Scientist: The target is a histidine kinase from unclassified Caldilineaceae, possibly just one domain of it: MDRDQLIARKERVQREILLLQRQISSANMNPAGNSAKRQKKQIRGLEAKLERLMAEEGDLRIQIDKAPVEED

The starting nanobody, numbered sequentially, is: QVQLVESGGGLVQAGGSLRLSCAASGFTVSSYLMYWYRQAPGKEREWVAAISSGDGITEYADSVKGRFTISRDNAKNTVYLQMNSLKPEDTAVYYCYVSRRPDYWGQGTQVTVSA

The two are predicted to dock like this:
């Protein structure tokens, strides 16, 4: 990926992270009765995805810093 | 040499306000997604707020939305958490966090809200 593509990817990943953080927060506030077991399984899945996206976001910053830029 | 140093914690009565600061060094805060987390006694750490790189899009945990505001001052390389209408349930150690390779946590600052 070139530098502009890396920046665009990082921005998309950040938006996904923010959405996931809100989803997890909302799910944790509303542990509904008999569906609580299913909800906890869903939350674990969201948390696993969040971890992968947070790692990717950090890696993308490193890749952007290494990517070629215009002559200064 | 990345470092995050939180400050501004303390004891406050319910309904009160505090502003936490996270002074960063070794990187530019506006280039990263910056987070606040908290951990109450006997509980797992929970996400509180985040501010995106660049345009500074913010999001909050449902438990604090409308009462807390995350912001940053790029000239001071500092992230803030303005906490209003504080409740005893907000009592926790508050941490500044950035996901880099490797990720970094601040040392934490204690916030105690008395009834």
């Amino acid at each position: 990926m070139d530098r502009d593509q890396l920046i665009a990817r990082k921005e998309r990943v950040q938006r996904e992270i923010l959405l996931l953080q809100r989803q997890i927060s909302s799910a944790n506030m509303n542990p509904a009765g008999n569906s609580a077991k299913r909800q906890k399984k869903q939350i674990r899945g969201l948390e696993a995805k969040l971890e992968r996206l947070m790692a990717e976001e950090g890696d993308l910053r490193i890749q952007i810093d290494k990517a070629p830029v215009e002559e200064d | 040499q990345v470092q995050l140093v939180e400050s501004g914690g303390g004891l406050v009565q319910a309904g009160g306000s505090l502003r936490l600061s996270c002074a960063a060094s070794g990187f530019t805060v506006s280039s990263y997604l910056m987070y606040w987390y908290r951990q109450a006694p006997g509980k797992e750490r929970e996400w509180v707020a985040a501010i995106s790189s660049g345009d500074g899009i913010t999001e909050y945990a449902d438990s604090v939305k409308g009462r807390f505001t995350i912001s940053r001052d790029n000239a001071k390389n500092t992230v803030y958490l303005q906490m209003n209408s504080l409740k005893p349930e907000d009592t926790a150690v508050y941490y500044c966090y950035v996901s880099r390779r490797p990720d970094y946590w601040g040392q934490g600052t204690q916030v105690t809200v008395s009834a």

Colleague: All structures and binding effects here are computed rather than measured, and may be mistaken.

Scientist: The first step mutates the binder's Leu33 to Ile and Ser99 to Trp. Leu33 touches target Gln14 and Ile17, while Ser99 hydrogen-bonds to target Met54's backbone. What happens?

Colleague: Predicted affinity rises, making this the incumbent, the design that further mutations build on. Ile33 also reaches target Leu18, and Trp99 trades the hydrogen bond for packing across target Met54 and Gly58. Burying more nonpolar surface probably helps, though neither mutation can be credited alone.

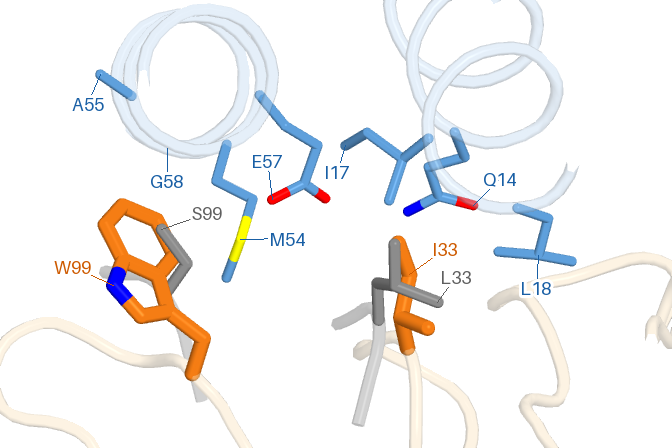
Leu33 to Ile and Ser99 to Trp near target Leu18 and Met54, with old side chains gray, new ones orange and target residues blue. The close-ups each come from a single predicted structure, whose polar contacts are dashed; the text follows the consensus of the predictions, so the two can differ.

Scientist: What about Ala50 to Thr with Glu59 to Gln? Both originals touch target Leu18, and Glu59 forms a salt bridge with target Arg22.

Colleague: Computed binding goes down sharply, so the incumbent stays. No reliable arrangement emerges. Losing the charge pair or crowding Leu18 might be responsible.

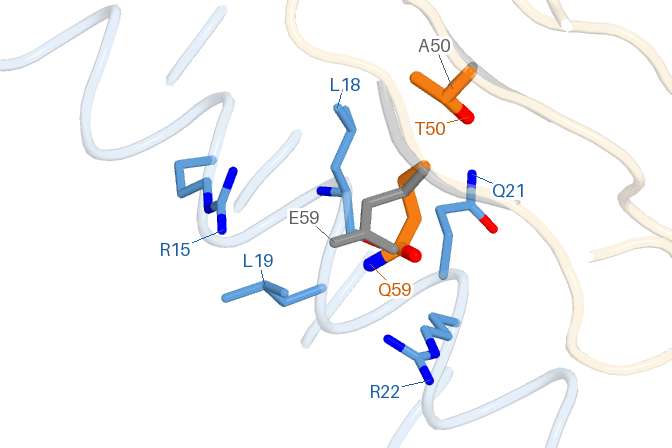
Ala50 to Thr and Glu59 to Gln, overlaid on the incumbent's pose near target Leu18 and Arg22.

Scientist: Next are Ser31 to Asp, Tyr32 to Phe and Ser53 to Asn. Ser31 grazes target Lys10 and Arg61, Tyr32 rests on Arg61, and Ser53 hydrogen-bonds to target Gln14.

Colleague: The set is predicted to be very damaging. Its placement is uncertain, so contacts cannot tell us why.

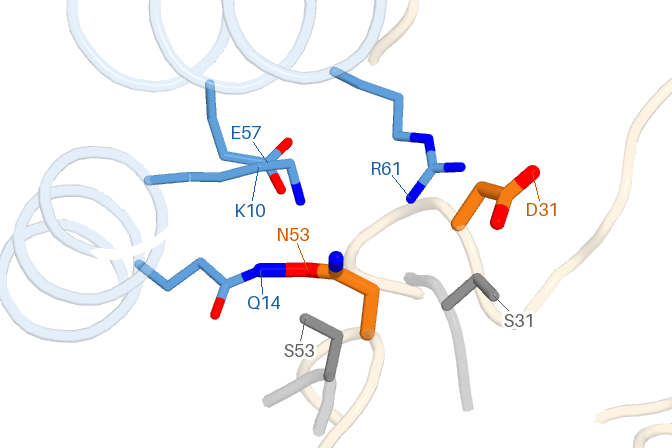
Ser31 to Asp and Ser53 to Asn near target Lys10, Gln14 and Arg61.

Scientist: And Ser31 to Gln with Gly54 to Val? The glycine has no stable target partner.

Colleague: Predicted affinity falls steeply. Gln31 engages target Lys10 and Arg61, and Val54 meets target Glu11, but Ile33 and Ala50 lose target Leu18, and Trp99 loses target Gly58. The new contacts may come at the expense of more useful packing.

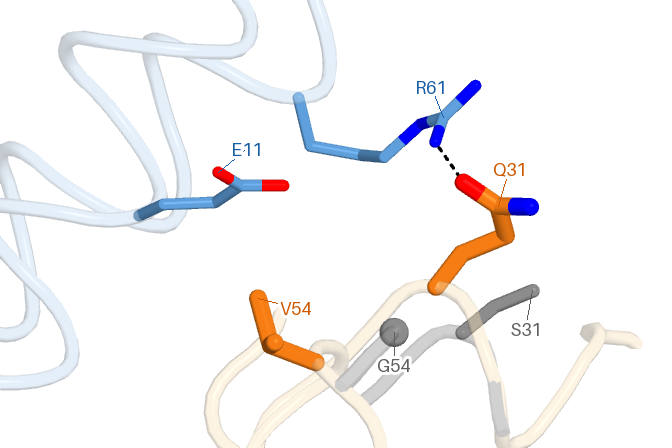
Ser31 to Gln and Gly54 to Val near target Glu11 and Arg61.

Scientist: How about Ile57 to Gln, Glu59 to Gln and Trp99 to Phe? Their target partners include Arg15, Arg22 and Met54, respectively.

Colleague: That is computed to be highly unfavorable, with no dependable pose. Removing a charge while reducing hydrophobic surface could loosen several areas together.

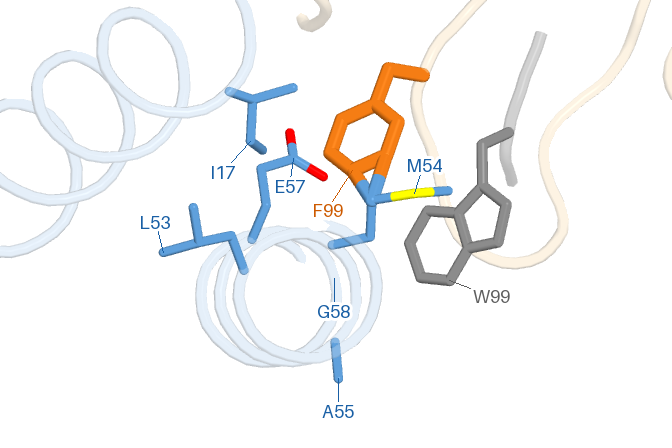
Trp99 to Phe near target Met54 and Gly58.

Scientist: Take Ser53 to Asn, at target Gln14, with Trp99 to Asn, over target Met54 and Gly58.

Colleague: The pair is predicted to weaken binding greatly, and the geometry is unresolved. Small, polar Asn probably cannot cover the patch as tryptophan does, although position 53 may contribute too.

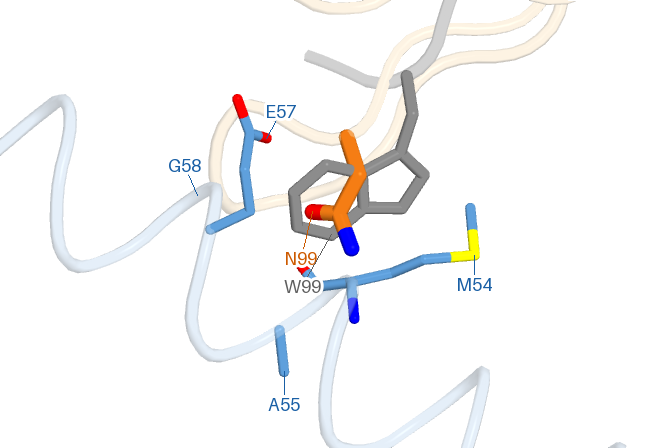
Trp99 to Asn near target Met54 and Gly58.

Scientist: What of Tyr35 to Phe, Ser53 to Pro and Tyr97 to Leu? Both tyrosines brush target Met54, Tyr35 also skims target Ile17, and Ser53 bonds to Gln14.

Colleague: Computed binding goes down a long way. Phe35 meets target Gln21 and Met54, Leu97 has no lasting contact, and Pro53 touches Gln14 without hydrogen bonds. Proline lacks both a hydroxyl and a backbone NH, a plausible cause.

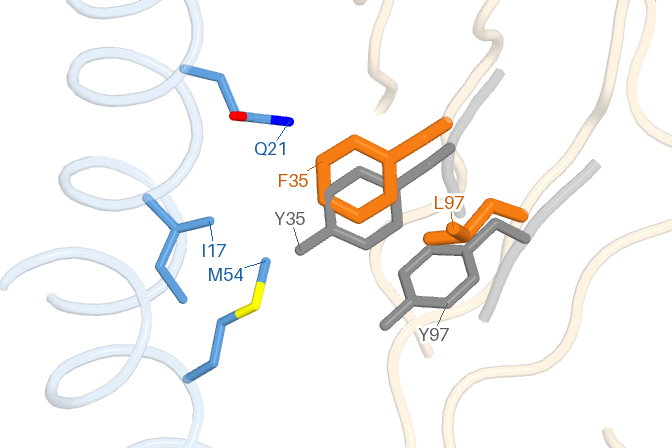
Tyr35 to Phe and Tyr97 to Leu near target Ile17, Gln21 and Met54.

Scientist: Suppose Ser31 to Gln comes with Ile57 to Val, where Ile57 leans on target Arg15.

Colleague: This is predicted to be tolerated, with little change, and the incumbent stays. Gln31 only grazes target Lys10 and Arg61, as serine does, and Val57 leaves Arg15 to brush target Leu18. The Arg15 contact looks dispensable.

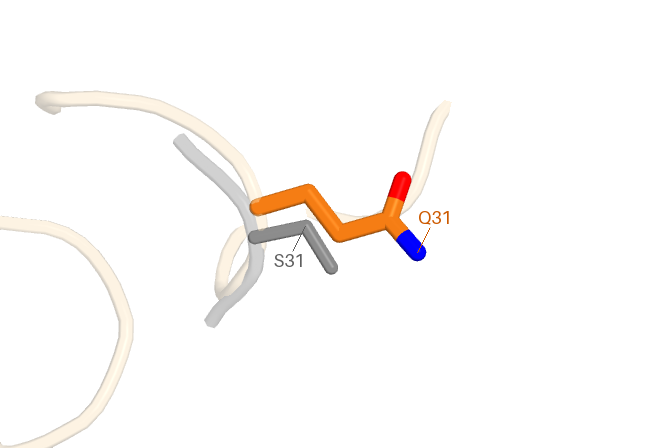
Ser31 to Gln, with no target residue close enough to draw.

Scientist: Now Tyr35 to Ile, Ala50 to Tyr and Tyr97 to Phe. The original tyrosines touch the target lightly, while Ala50 sits against its Leu18.

Colleague: Predicted affinity falls heavily, and no trustworthy pose appears. A large ring may not fit in alanine's space, but that mutation isn't isolated.

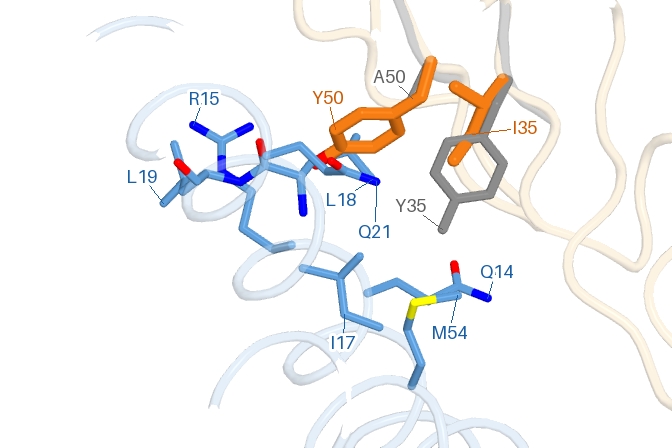
Ala50 to Tyr and Tyr35 to Ile, overlaid on the incumbent's pose near target Ile17 and Leu18.

Scientist: And Tyr35 to Trp, Gly54 to Val and Ile57 to Val? Tyr35 skims target Ile17 and Met54, Gly54 lacks a partner, and Ile57 contacts target Arg15.

Colleague: The combination is predicted to strengthen binding, and all three carry forward. Trp35 lies against target Ile17 and Gln21, Val54 meets target Glu11, and Glu59 gains target Leu19, although binder Tyr37 loses its hydrogen bond to Gln21. The larger ring may fill spare room. Still, Val54 appears in an earlier loss too, so context seems to matter.

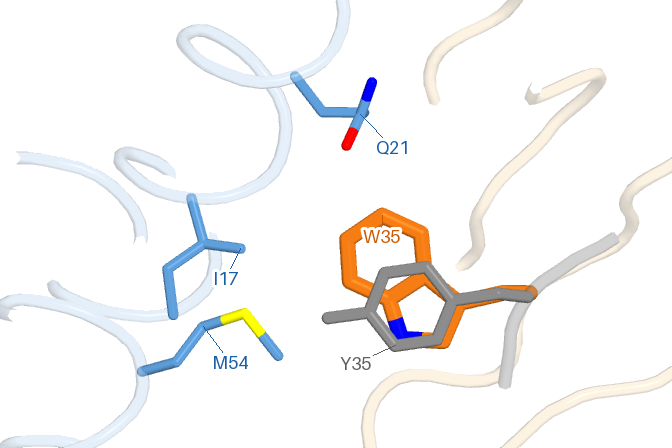
Tyr35 to Trp near target Ile17, Gln21 and Met54.

Scientist: From this incumbent, what do Ile51 to Gly and Glu59 to Thr do? Ile51 hardly reaches target Leu18, and Glu59 pairs with target Arg22.

Colleague: They are computed to be strongly unfavorable. The binder docks differently, with Thr59 on target Met54. Losing the salt bridge, or loosening the binder with glycine, could explain the move.

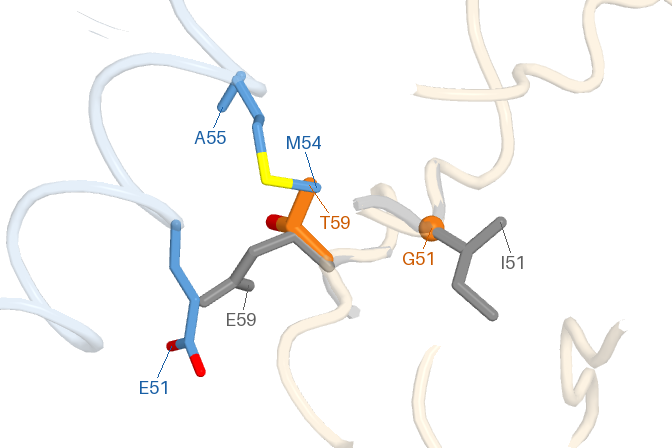
Ile51 to Gly and Glu59 to Thr near target Glu51 and Met54, with the old binder overlaid on the new pose.

Scientist: Consider Trp35 to Tyr, Ser52 to Leu and Trp99 to Asp. On the target, Trp35 covers Ile17 and Gln21, Ser52 touches Gln14, and Trp99 covers Met54 and Gly58.

Colleague: Computed binding goes down markedly. Tyr35 shifts to Met54 and Asp99 makes only glancing contacts. Leu52 reaches target Leu18, but Ile33 and Ala50 lose it. A new salt bridge from binder Asp55 to target Arg15 apparently cannot replace the lost packing.

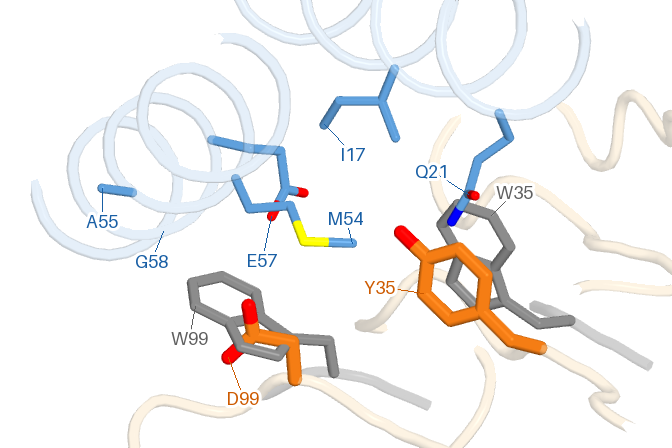
Trp35 to Tyr and Trp99 to Asp near target Ile17, Gln21 and Met54.

Scientist: What about Ser52 to Asp, Ser53 to Met and Thr58 to Ala? Both serines engage target Gln14, and Thr58 grazes target Leu18.

Colleague: They are predicted to be severely damaging, leaving no credible docking. The space around Gln14 may suit small, neutral side chains.

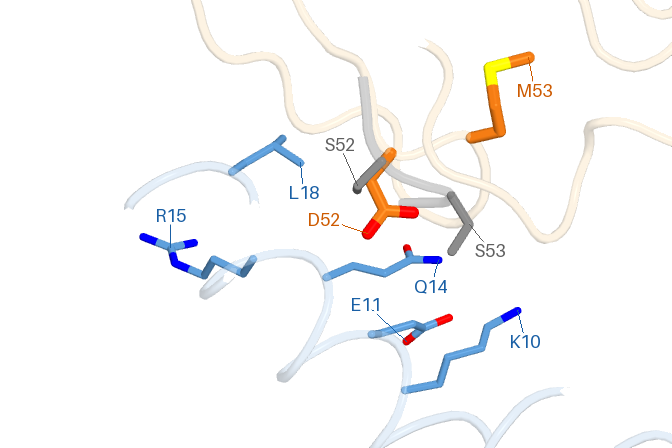
Ser52 to Asp and Ser53 to Met, overlaid on the incumbent's pose near target Gln14.

Scientist: Then Tyr32 to Trp, Ala50 to Pro and Ser52 to Lys? The originals contact target Arg61, Leu18 and Gln14, respectively.

Colleague: Predicted affinity falls sharply. With no reliable pose, backbone strain from proline and crowding by lysine are only guesses.

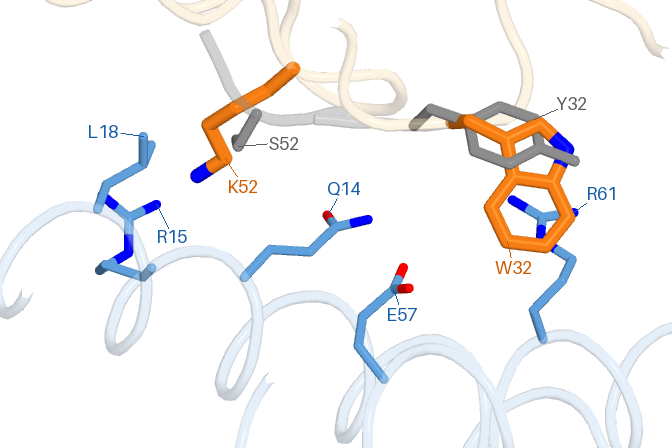
Tyr32 to Trp and Ser52 to Lys near target Gln14 and Arg61.

Scientist: Another step combines Tyr32 to Arg, Ile33 to Val and Glu59 to Lys. Their target partners include Arg61, Ile17 and Arg22, respectively.

Colleague: Computed binding is about unchanged, so the incumbent remains. The pose differs, however: Arg32 brushes target Gln21, Val33 meets target Met54, and Lys59 lies against target Glu51 and Ala55. Positive charges facing the target's arginines may encourage that rearrangement, so this doesn't show that the original interface accepts them.

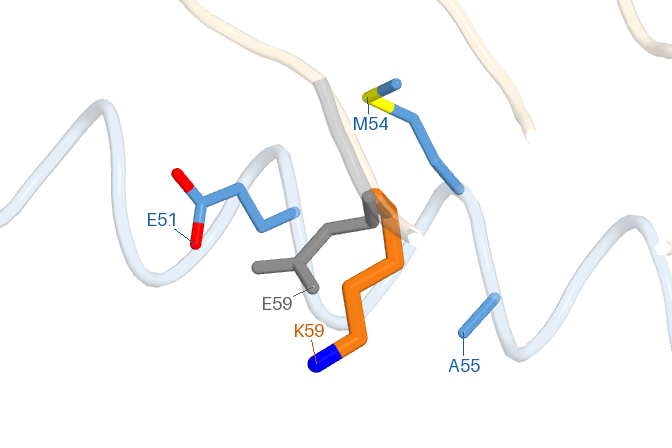
Glu59 to Lys near target Glu51 and Ala55, with the old binder overlaid on the new pose.

Scientist: How do Ser53 to Asp and Arg101 to Lys fare? Ser53 bonds to target Gln14, and Arg101 to target Asp59 and the backbone of target Ala55.

Colleague: They are predicted to weaken binding greatly. Asp53 keeps the Gln14 bonds and adds salt bridges to target Lys10 and Arg61, but sits near target Glu57's like charge. Lys101 holds no steady contact, and Trp99 loses target Gly58. Repulsion, or losing arginine's broad hydrogen-bonding group, may outweigh the gains.

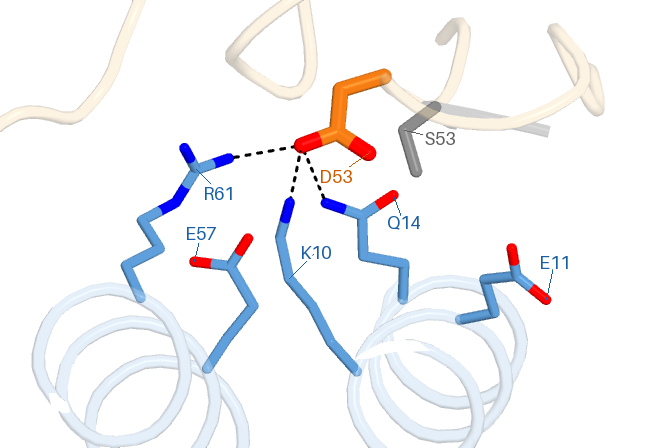
Ser53 to Asp near target Lys10, Gln14, Glu57 and Arg61.

Scientist: And Tyr32 to Trp, at target Arg61, with Glu59 to Lys, at target Arg22?

Colleague: That is computed to be unfavorable. The binder repositions, with Lys59 again on target Glu51 and Ala55, and Trp32 without a stable partner. Reversing the charge opposite Arg22 probably encourages the shift.

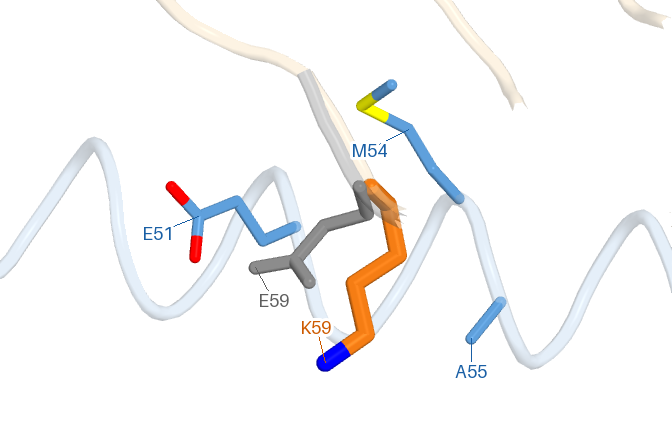
Glu59 to Lys beside target Glu51, Met54 and Ala55, with the old binder superimposed on the new pose.

Scientist: Which design comes out best overall?

Colleague: The one carrying Leu33 to Ile, Tyr35 to Trp, Gly54 to Val, Ile57 to Val and Ser99 to Trp. Its predicted binding is far better than the start's, and its interface is confidently modelled: QVQLVESGGGLVQAGGSLRLSCAASGFTVSSYIMWWYRQAPGKEREWVAAISSVDGVTEYADSVKGRFTISRDNAKNTVYLQMNSLKPEDTAVYYCYVWRRPDYWGQGTQVTVSA

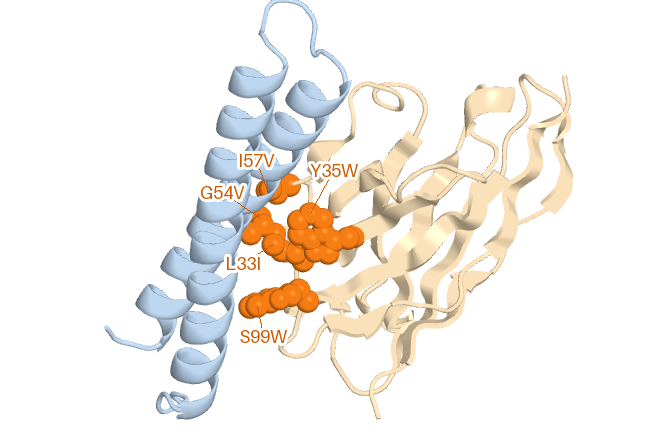
The final complex, with the target pale blue, the binder pale orange and mutated side chains as orange spheres.

Scientist: So what does this target want from a binder?

Colleague: The predictions favor hydrophobic cover along its helices: a branched Ile33 and a small Ala50 at target Leu18, a broad Trp35 ring on target Ile17 and Gln21, and Trp99 over target Met54 and Gly58. Framework Trp47 adds packing, though no step tests it.

Around that core, they favor small serines at 52 and 53 beside target Gln14, an acidic Glu59 facing target Arg22, and Arg101 facing target Asp59. Binder positions 31 and 57 seem more forgiving. Since the mutations come in groups, individual roles are inferred, but the predictions argue against shrinking Trp99, enlarging Ala50, replacing those serines, or gaining salt bridges at the cost of established packing.